# Side-chain substitutions in a minibinder against a UPF0042 protein

Target, a UPF0042 nucleotide-binding protein from Desulfocapsaceae: MMKTQNGPEQFEVELFSFGFKYGTPEDANLVFDVRFLPNPYWEEGMRHLTGRDGAVADYVLTSVKGKEFLAYLAPLLRFLIKANREAGKAGLRIGIGCTGGHHRSVAVVEQLGQLLADDSFVLRFFHRDIDKE

Starting minibinder, 65 residues: MSLKEKFKLIKEFLAWYFAKYNPKDVTEEQIRELQEKYGKLLNLPIHRNKKGQVTITFYFGEKNQ

A model of the two together, with the target as the first chain:
Amino acid sequence: MMKTQNGPEQFEVELFSFGFKYGTPEDANLVFDVRFLPNPYWEEGMRHLTGRDGAVADYVLTSVKGKEFLAYLAPLLRFLIKANREAGKAGLRIGIGCTGGHHRSVAVVEQLGQLLADDSFVLRFFHRDIDKE
Amino acid sequence: MSLKEKFKLIKEFLAWYFAKYNPKDVTEEQIRELQEKYGKLLNLPIHRNKKGQVTITFYFGEKNQ
């Protein structure tokens, strides 16, 4: 291996959205299926938006199910991140999936990216399928 | 089962799983044990990719179609 100064200095968390129709991710440790959340696809004016748009995010995340889901998921992920970091592991890869990977999973990942930010680990998030369909 | 109850069980399971297993070292017998112990209760598939790494998927009820 090339000489590197980047031994595991910080725990790495990768958090990403995906669409089940484009295949379940092969390199995630954990996957959370959010297809039980309200589906913006059928709402007038939202079909062509994504979960990065405020209207979609509000529709999904301020719903009863959306609020409750995030209220439980965020503390769970903080706990798992802390536990795996303290165990000396290199990182944790977490996928959030909905059908198309445009709306619900994107909205959840965007919000989790804000909620989980912490100086004790590196957080990277991305949207695998946001431009597909 | 409520989301609260489901997340309580998920936390217990994952705390136990990550404390006990390194994902790359999990055997097929261990996967079957996990599925027997937790699969019915949480209705979750556990499967291994082509590199032998384990992925655990959580579902939270019926899909909104």

The site combined an exposed strand edge with a hydrophobic patch. Binder strand 2 paired with the target strand around V31, while binder helix 1 lay against target F69, Y72, L76 and F79. The binder's tail followed the target loop around R35, and its strand 1 approached the acidic target residues E26 and D27.

Every structure and outcome here was computed by a prediction model, with nothing measured in a laboratory. Residues belong to the binder unless marked as the target's.

## 1. F7->W and E62->L

This pair was flagged as a possible no-op for predicted affinity. In helix 1, W7 covered target F69, Y72, L73 and L76 as F7 had, suggesting room for a larger ring. Loop position 62 remained peripheral. The starting design stayed the running best.

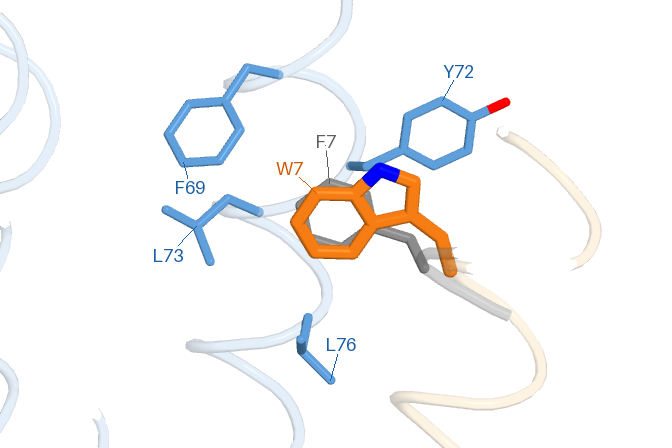
F7->W beside target F69, Y72, L73 and L76, with the old side chain gray, the new one orange and target residues blue. Each close-up shows one of several predicted models, with close polar atoms joined by dashes; the text counts only contacts that most of the models share.

## 2. N49->D and T57->I

Predicted engagement of the target persisted about unchanged. In strand 1, D49 moved its hydrogen bond from the backbone of target E26 to that of D27, bringing negative charge near both. In strand 2, I57 rested on target V31 like the threonine. Neither substitution was kept.

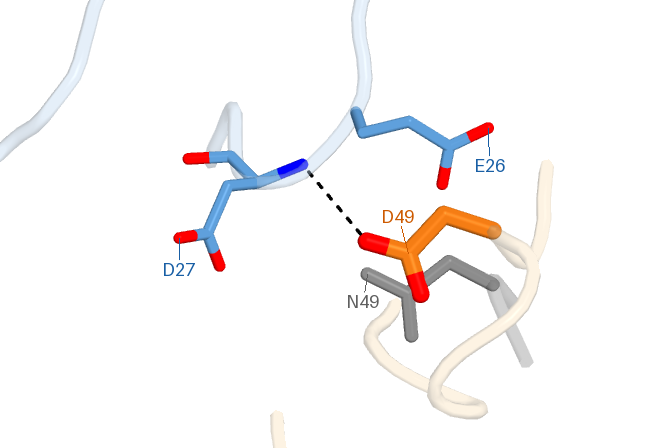
N49->D beside target E26 and D27.

## 3. F58->Y and F60->I

These substitutions severely compromised predicted affinity. Y58 preserved strand 2's backbone bonds to target V31 and D33. In the following loop, I60 still met target F36 and F69 but lost F32. The added hydroxyl or the branched isoleucine may have fitted this aromatic cluster poorly.

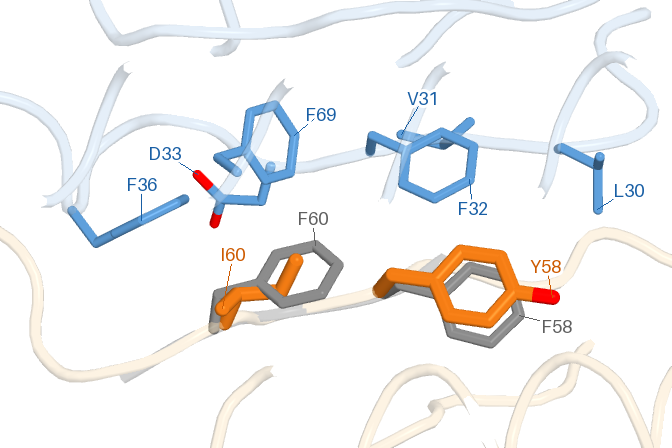
F58->Y and F60->I with target V31, F32, D33, F36 and F69.

## 4. I56->V and F58->Q

The prediction flagged a possible affinity loss. In strand 2, V56 kept its backbone bond to target V31 but lost the one to N29. Q58 retained phenylalanine's contacts, although a polar amide is plausibly a poorer partner for target F32. Either substitution could have been responsible.

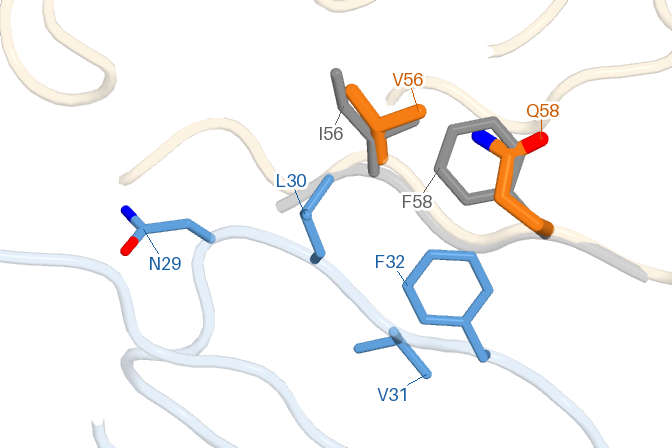
F58->Q and I56->V along target N29, L30, V31 and F32.

## 5. Q53->K and E62->M

Modelled engagement held roughly steady. Q53, in strand 2, had only grazed target E26, whereas K53 formed a salt bridge with target D27. The nearby positive charge of target R93 may have offset that attraction. M62 stayed peripheral, and neither substitution was kept.

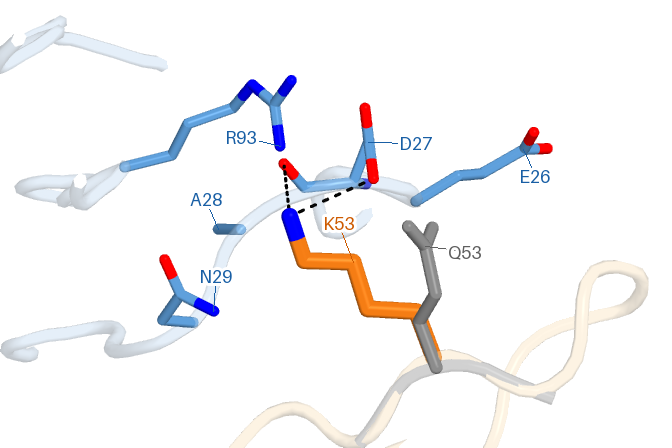
Q53->K near target E26, D27 and R93.

## 6. H47->Y and N49->S

These strand 1 substitutions boosted predicted affinity, and the mutant became the running best. Y47 brushed target T24 and P25, where histidine had made no steady contact. S49 preserved the hydrogen bond to target E26's backbone, and Q53 settled against target D27 and A28. The region may have seated better, but neither substitution could be credited alone.

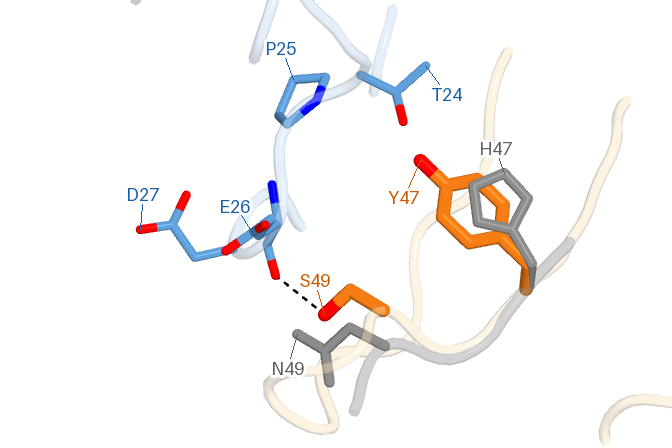
N49->S and H47->Y beside target T24, P25, E26 and D27.

## 7. S49->A and T57->I

A possible loss of computed affinity was flagged. Lacking a hydroxyl, A49 gave up the hydrogen bond to target E26, while I57 still lay on target V31. Q53 and T55 also stopped packing against target A28. These contacts did not single out a cause.

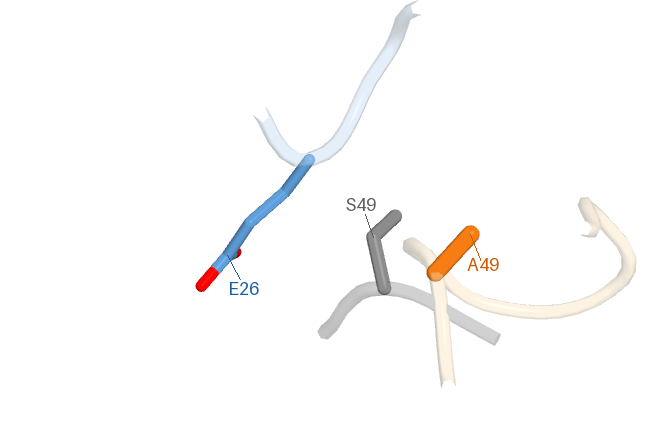
S49->A beside target E26.

## 8. S49->G and E62->K

Engagement was predicted to persist about unchanged. Glycine also lost serine's hydrogen bond, but K50 gained a backbone bond to target E26 and K51 met target D27. Glycine's flexibility may have allowed this compensation. K62 remained marginal, and the running best stood.

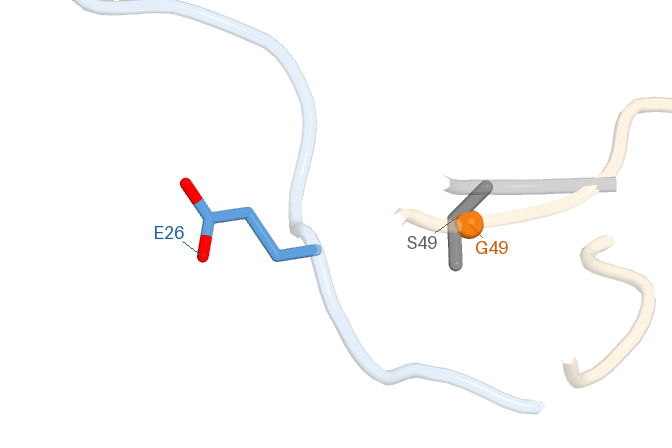
S49->G beside target E26.

## 9. Q53->I and F60->M

This pair spared predicted affinity but was not kept. I53 held target D27 and released A28. M60 retained target F36 and F69 while losing F32, just as I60 had, so that lost contact alone seemed insufficient to explain mutant 3. Flexible, unbranched methionine may have fitted more easily.

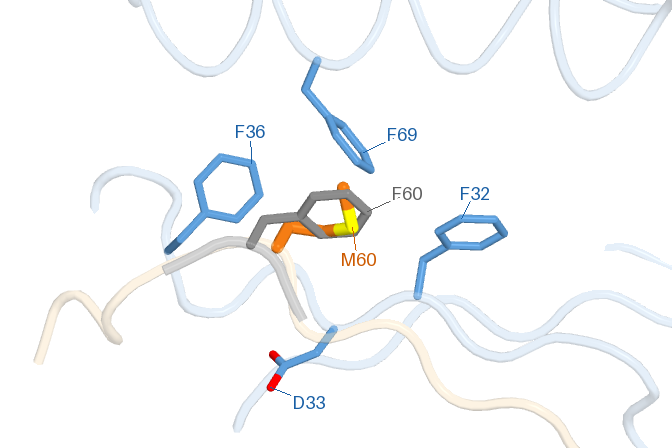
F60->M with target F32, D33, F36 and F69.

## 10. F7->S and K63->T

The prediction flagged this pair for a possible drop in affinity. F7 had covered target F69, Y72, L73 and L76, whereas small, polar S7 reached only Y72. In the tail, T63 still touched target R35 and removed a like-charge pairing. Lost hydrophobic packing at position 7 was therefore the likelier cause.

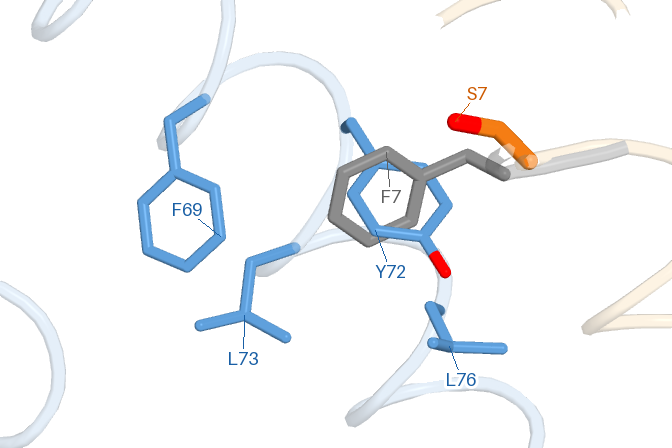
F7->S against target F69, Y72, L73 and L76.

## 11. Y21->F and L44->A

Predicted engagement intensified greatly, and both loop substitutions joined the running best. Y21 had only skimmed target K89, whereas F21 hydrogen-bonded to it through its backbone. Position 44 made no steady contact before or after, but K51 gained a backbone bond to target E26 and packing against D27. The effect was probably indirect, through loop conformation, and could have come from either substitution.

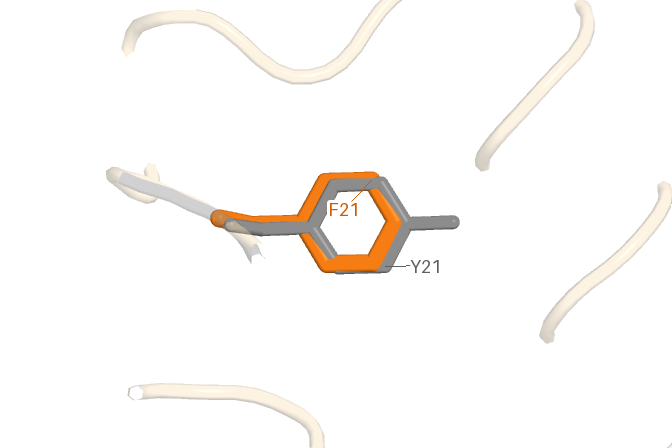
Y21->F, with no target residue near enough to be drawn.

## 12. Q53->V and T55->I

These strand 2 substitutions left predicted affinity about the same and were not kept. V53 lost hydrogen bonds to target D27 and N29, while I55 traded a bond to target A28's backbone for packing against E26. Those polar contacts appeared dispensable.

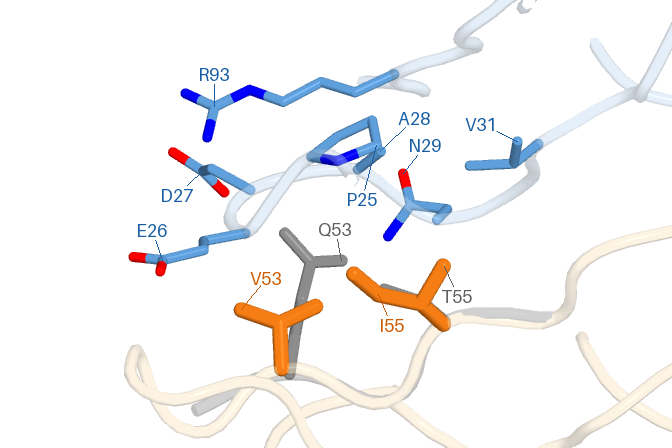
T55->I and Q53->V near target E26, D27, A28 and N29.

## 13. N22->Y and I56->E

This pair was flagged for a possible large loss of predicted affinity. Loop residue N22 had grazed target K89, and I56 had paired with target N29 and V31. The mutant could not be placed reliably, leaving its contacts unknown. A charge at hydrophobic position 56 may have disrupted the pairing strand, though the bulky tyrosine could also have contributed.

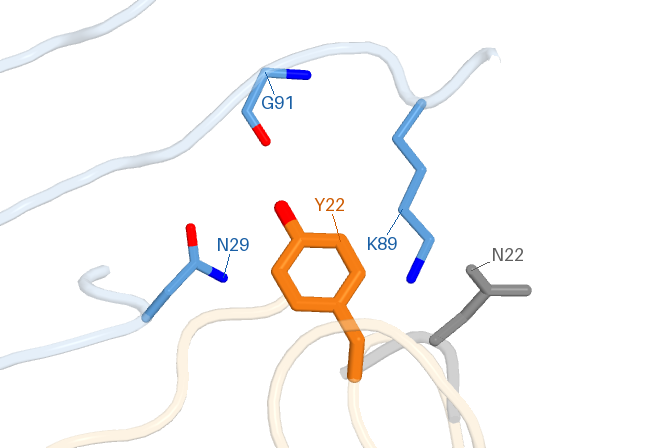
N22->Y, laid onto the earlier design's pose, near target N29, K89 and G91.

## 14. V54->Y and Q65->L

Modelled engagement waned. In strand 2, Y54 only skirted target A28 and N29, as valine had. Terminal L65 kept its backbone bond to target W42 but lost the one to N39. Farther away, F21 and K51 lost their bonds to target K89 and E26, respectively, suggesting a wider shift.

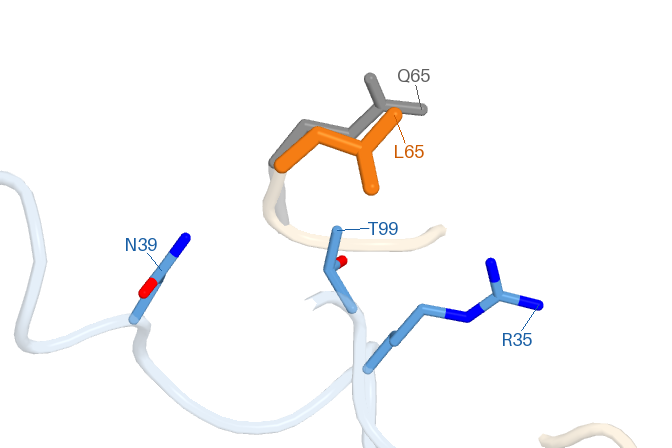
Q65->L near target R35, N39 and T99.

## 15. F58->G and F60->I

These substitutions sharply compromised predicted affinity. G58 lost its packing against target F32 and its backbone bond to D33, and I60 made no lasting contact. Y59 took over both contacts lost by position 58, but apparently could not replace two aromatic rings.

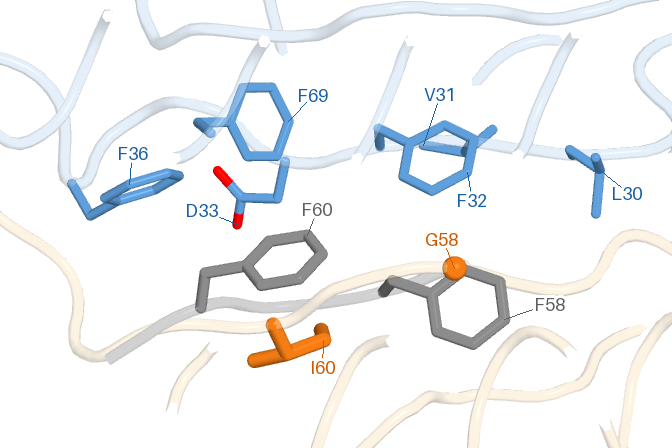
F58->G and F60->I with target V31, F32, D33, F36 and F69.

## 16. L3->F and F18->M

The prediction flagged this helix 1 pair as possibly neutral for affinity. F3 added target F36 to leucine's contacts, while M18 kept target L30, L92 and K89 but lost N84. Both positions seemed to accept another sizeable hydrophobic side chain. The running best stood.

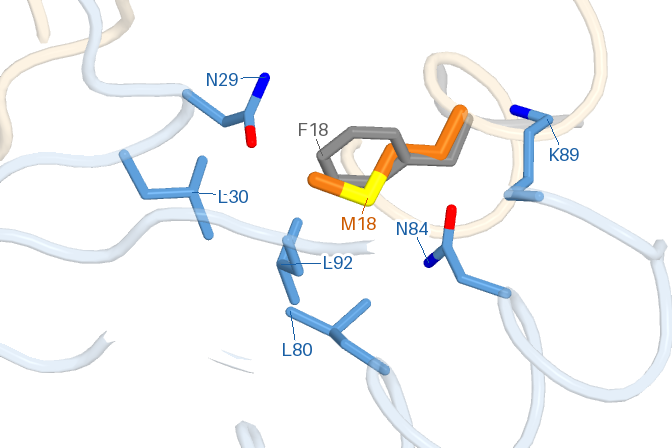
F18->M among target L30, L80, N84, K89 and L92.

## 17. W16->Y and S49->D

Computed engagement stayed roughly level, and neither substitution was kept. Position 16, in helix 1, remained off the interface. D49 bonded to the backbone of target D27 instead of E26, as in mutant 2. K50 lost its salt bridge to target E26 at little apparent cost.

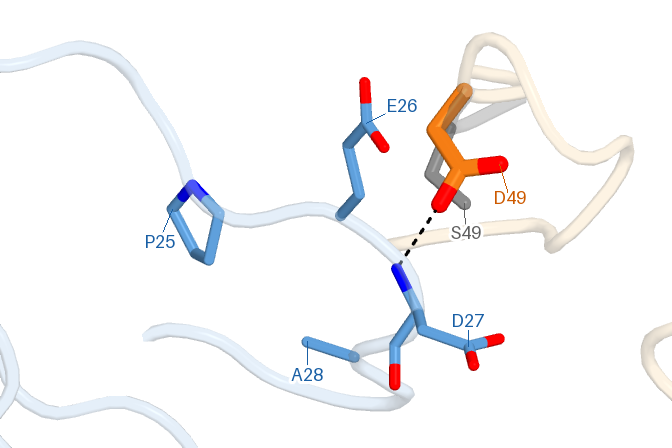
S49->D beside target P25, E26, D27 and A28.

## 18. V54->N and F60->I

This pair greatly weakened predicted affinity. N54 stayed peripheral, I60 again lost target F32, and S49 and K50 lost contacts with target E26. All three mutants containing I60 had fared far worse, which implicated its branched shape, although none tested it alone.

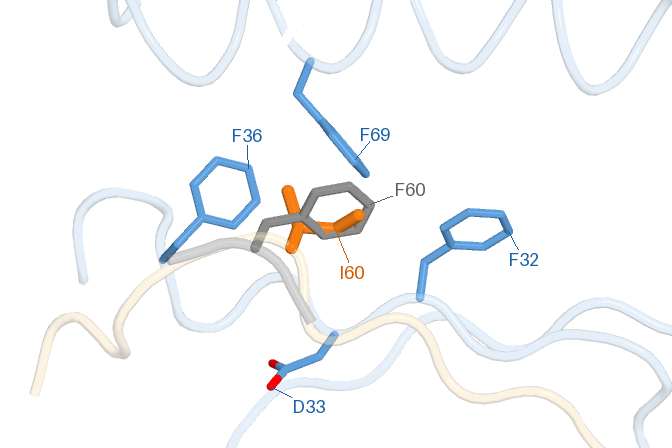
F60->I with target F32, D33, F36 and F69.

## 19. T57->W and Y59->I

Predicted engagement persisted much as before. W57 kept target V31, reached F20 and hydrogen-bonded to D33, while loop residue I59 largely withdrew from target D33. F21 lost its bond to target K89. Gains and losses may have cancelled, and the pair was not kept.

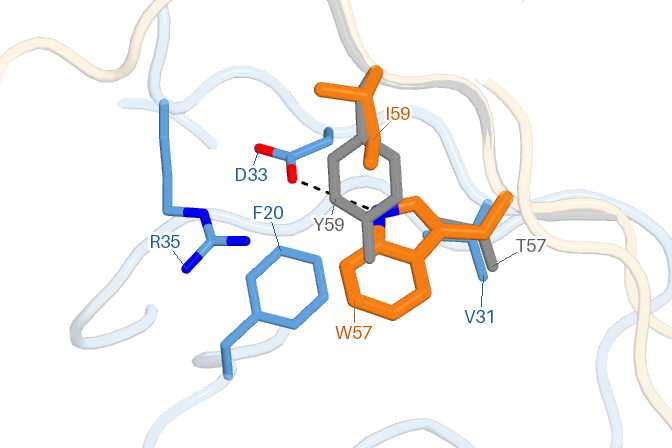
T57->W and Y59->I near target F20, V31, D33 and R35.

## The final design

Mutant 11 was the best overall. It carried Y21->F, L44->A, H47->Y and N49->S, and was predicted to bind far better than the start, with a confidently modelled interface.

Final sequence: MSLKEKFKLIKEFLAWYFAKFNPKDVTEEQIRELQEKYGKLLNAPIYRSKKGQVTITFYFGEKNQ

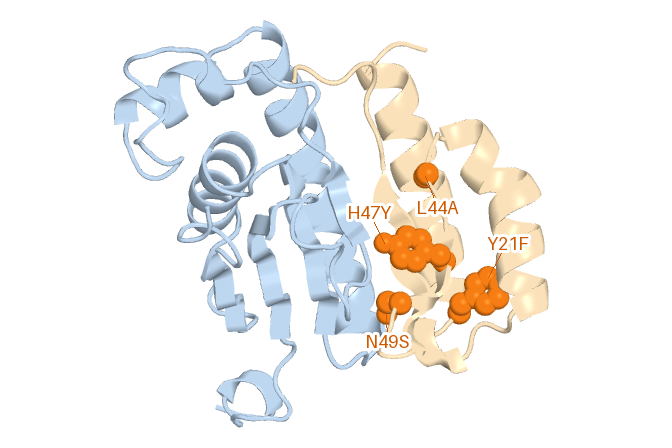
The final complex, with the target pale blue, the binder pale orange and side chains differing from the start as orange spheres.

## What this target wants from a binder

The predictions favored a strand pairing with target N29, V31 and D33 through hydrophobic I56 and F58, followed by phenylalanine or methionine at position 60 against target F36 and F69. On helix 1, they favored a large aromatic at position 7 and sizeable hydrophobic residues at 3 and 18. The tail, at N64 and Q65, supplied hydrogen bonds largely through its backbone.

Improvements came at the margins, from Y47 with S49 and from F21 with A44. Positions 49, 53 and 55, facing the target's acidic loop, accepted varied chemistry, and an added salt bridge there brought no predicted gain.

The predictions argued against isoleucine at 60, serine at 7, glutamate at 56, and glycine, glutamine or tyrosine at 58. Mutants carrying A49, V56, Y22, L65 or a replacement for V54 also fell behind. Because substitutions came in pairs, each single-position preference remained an inference.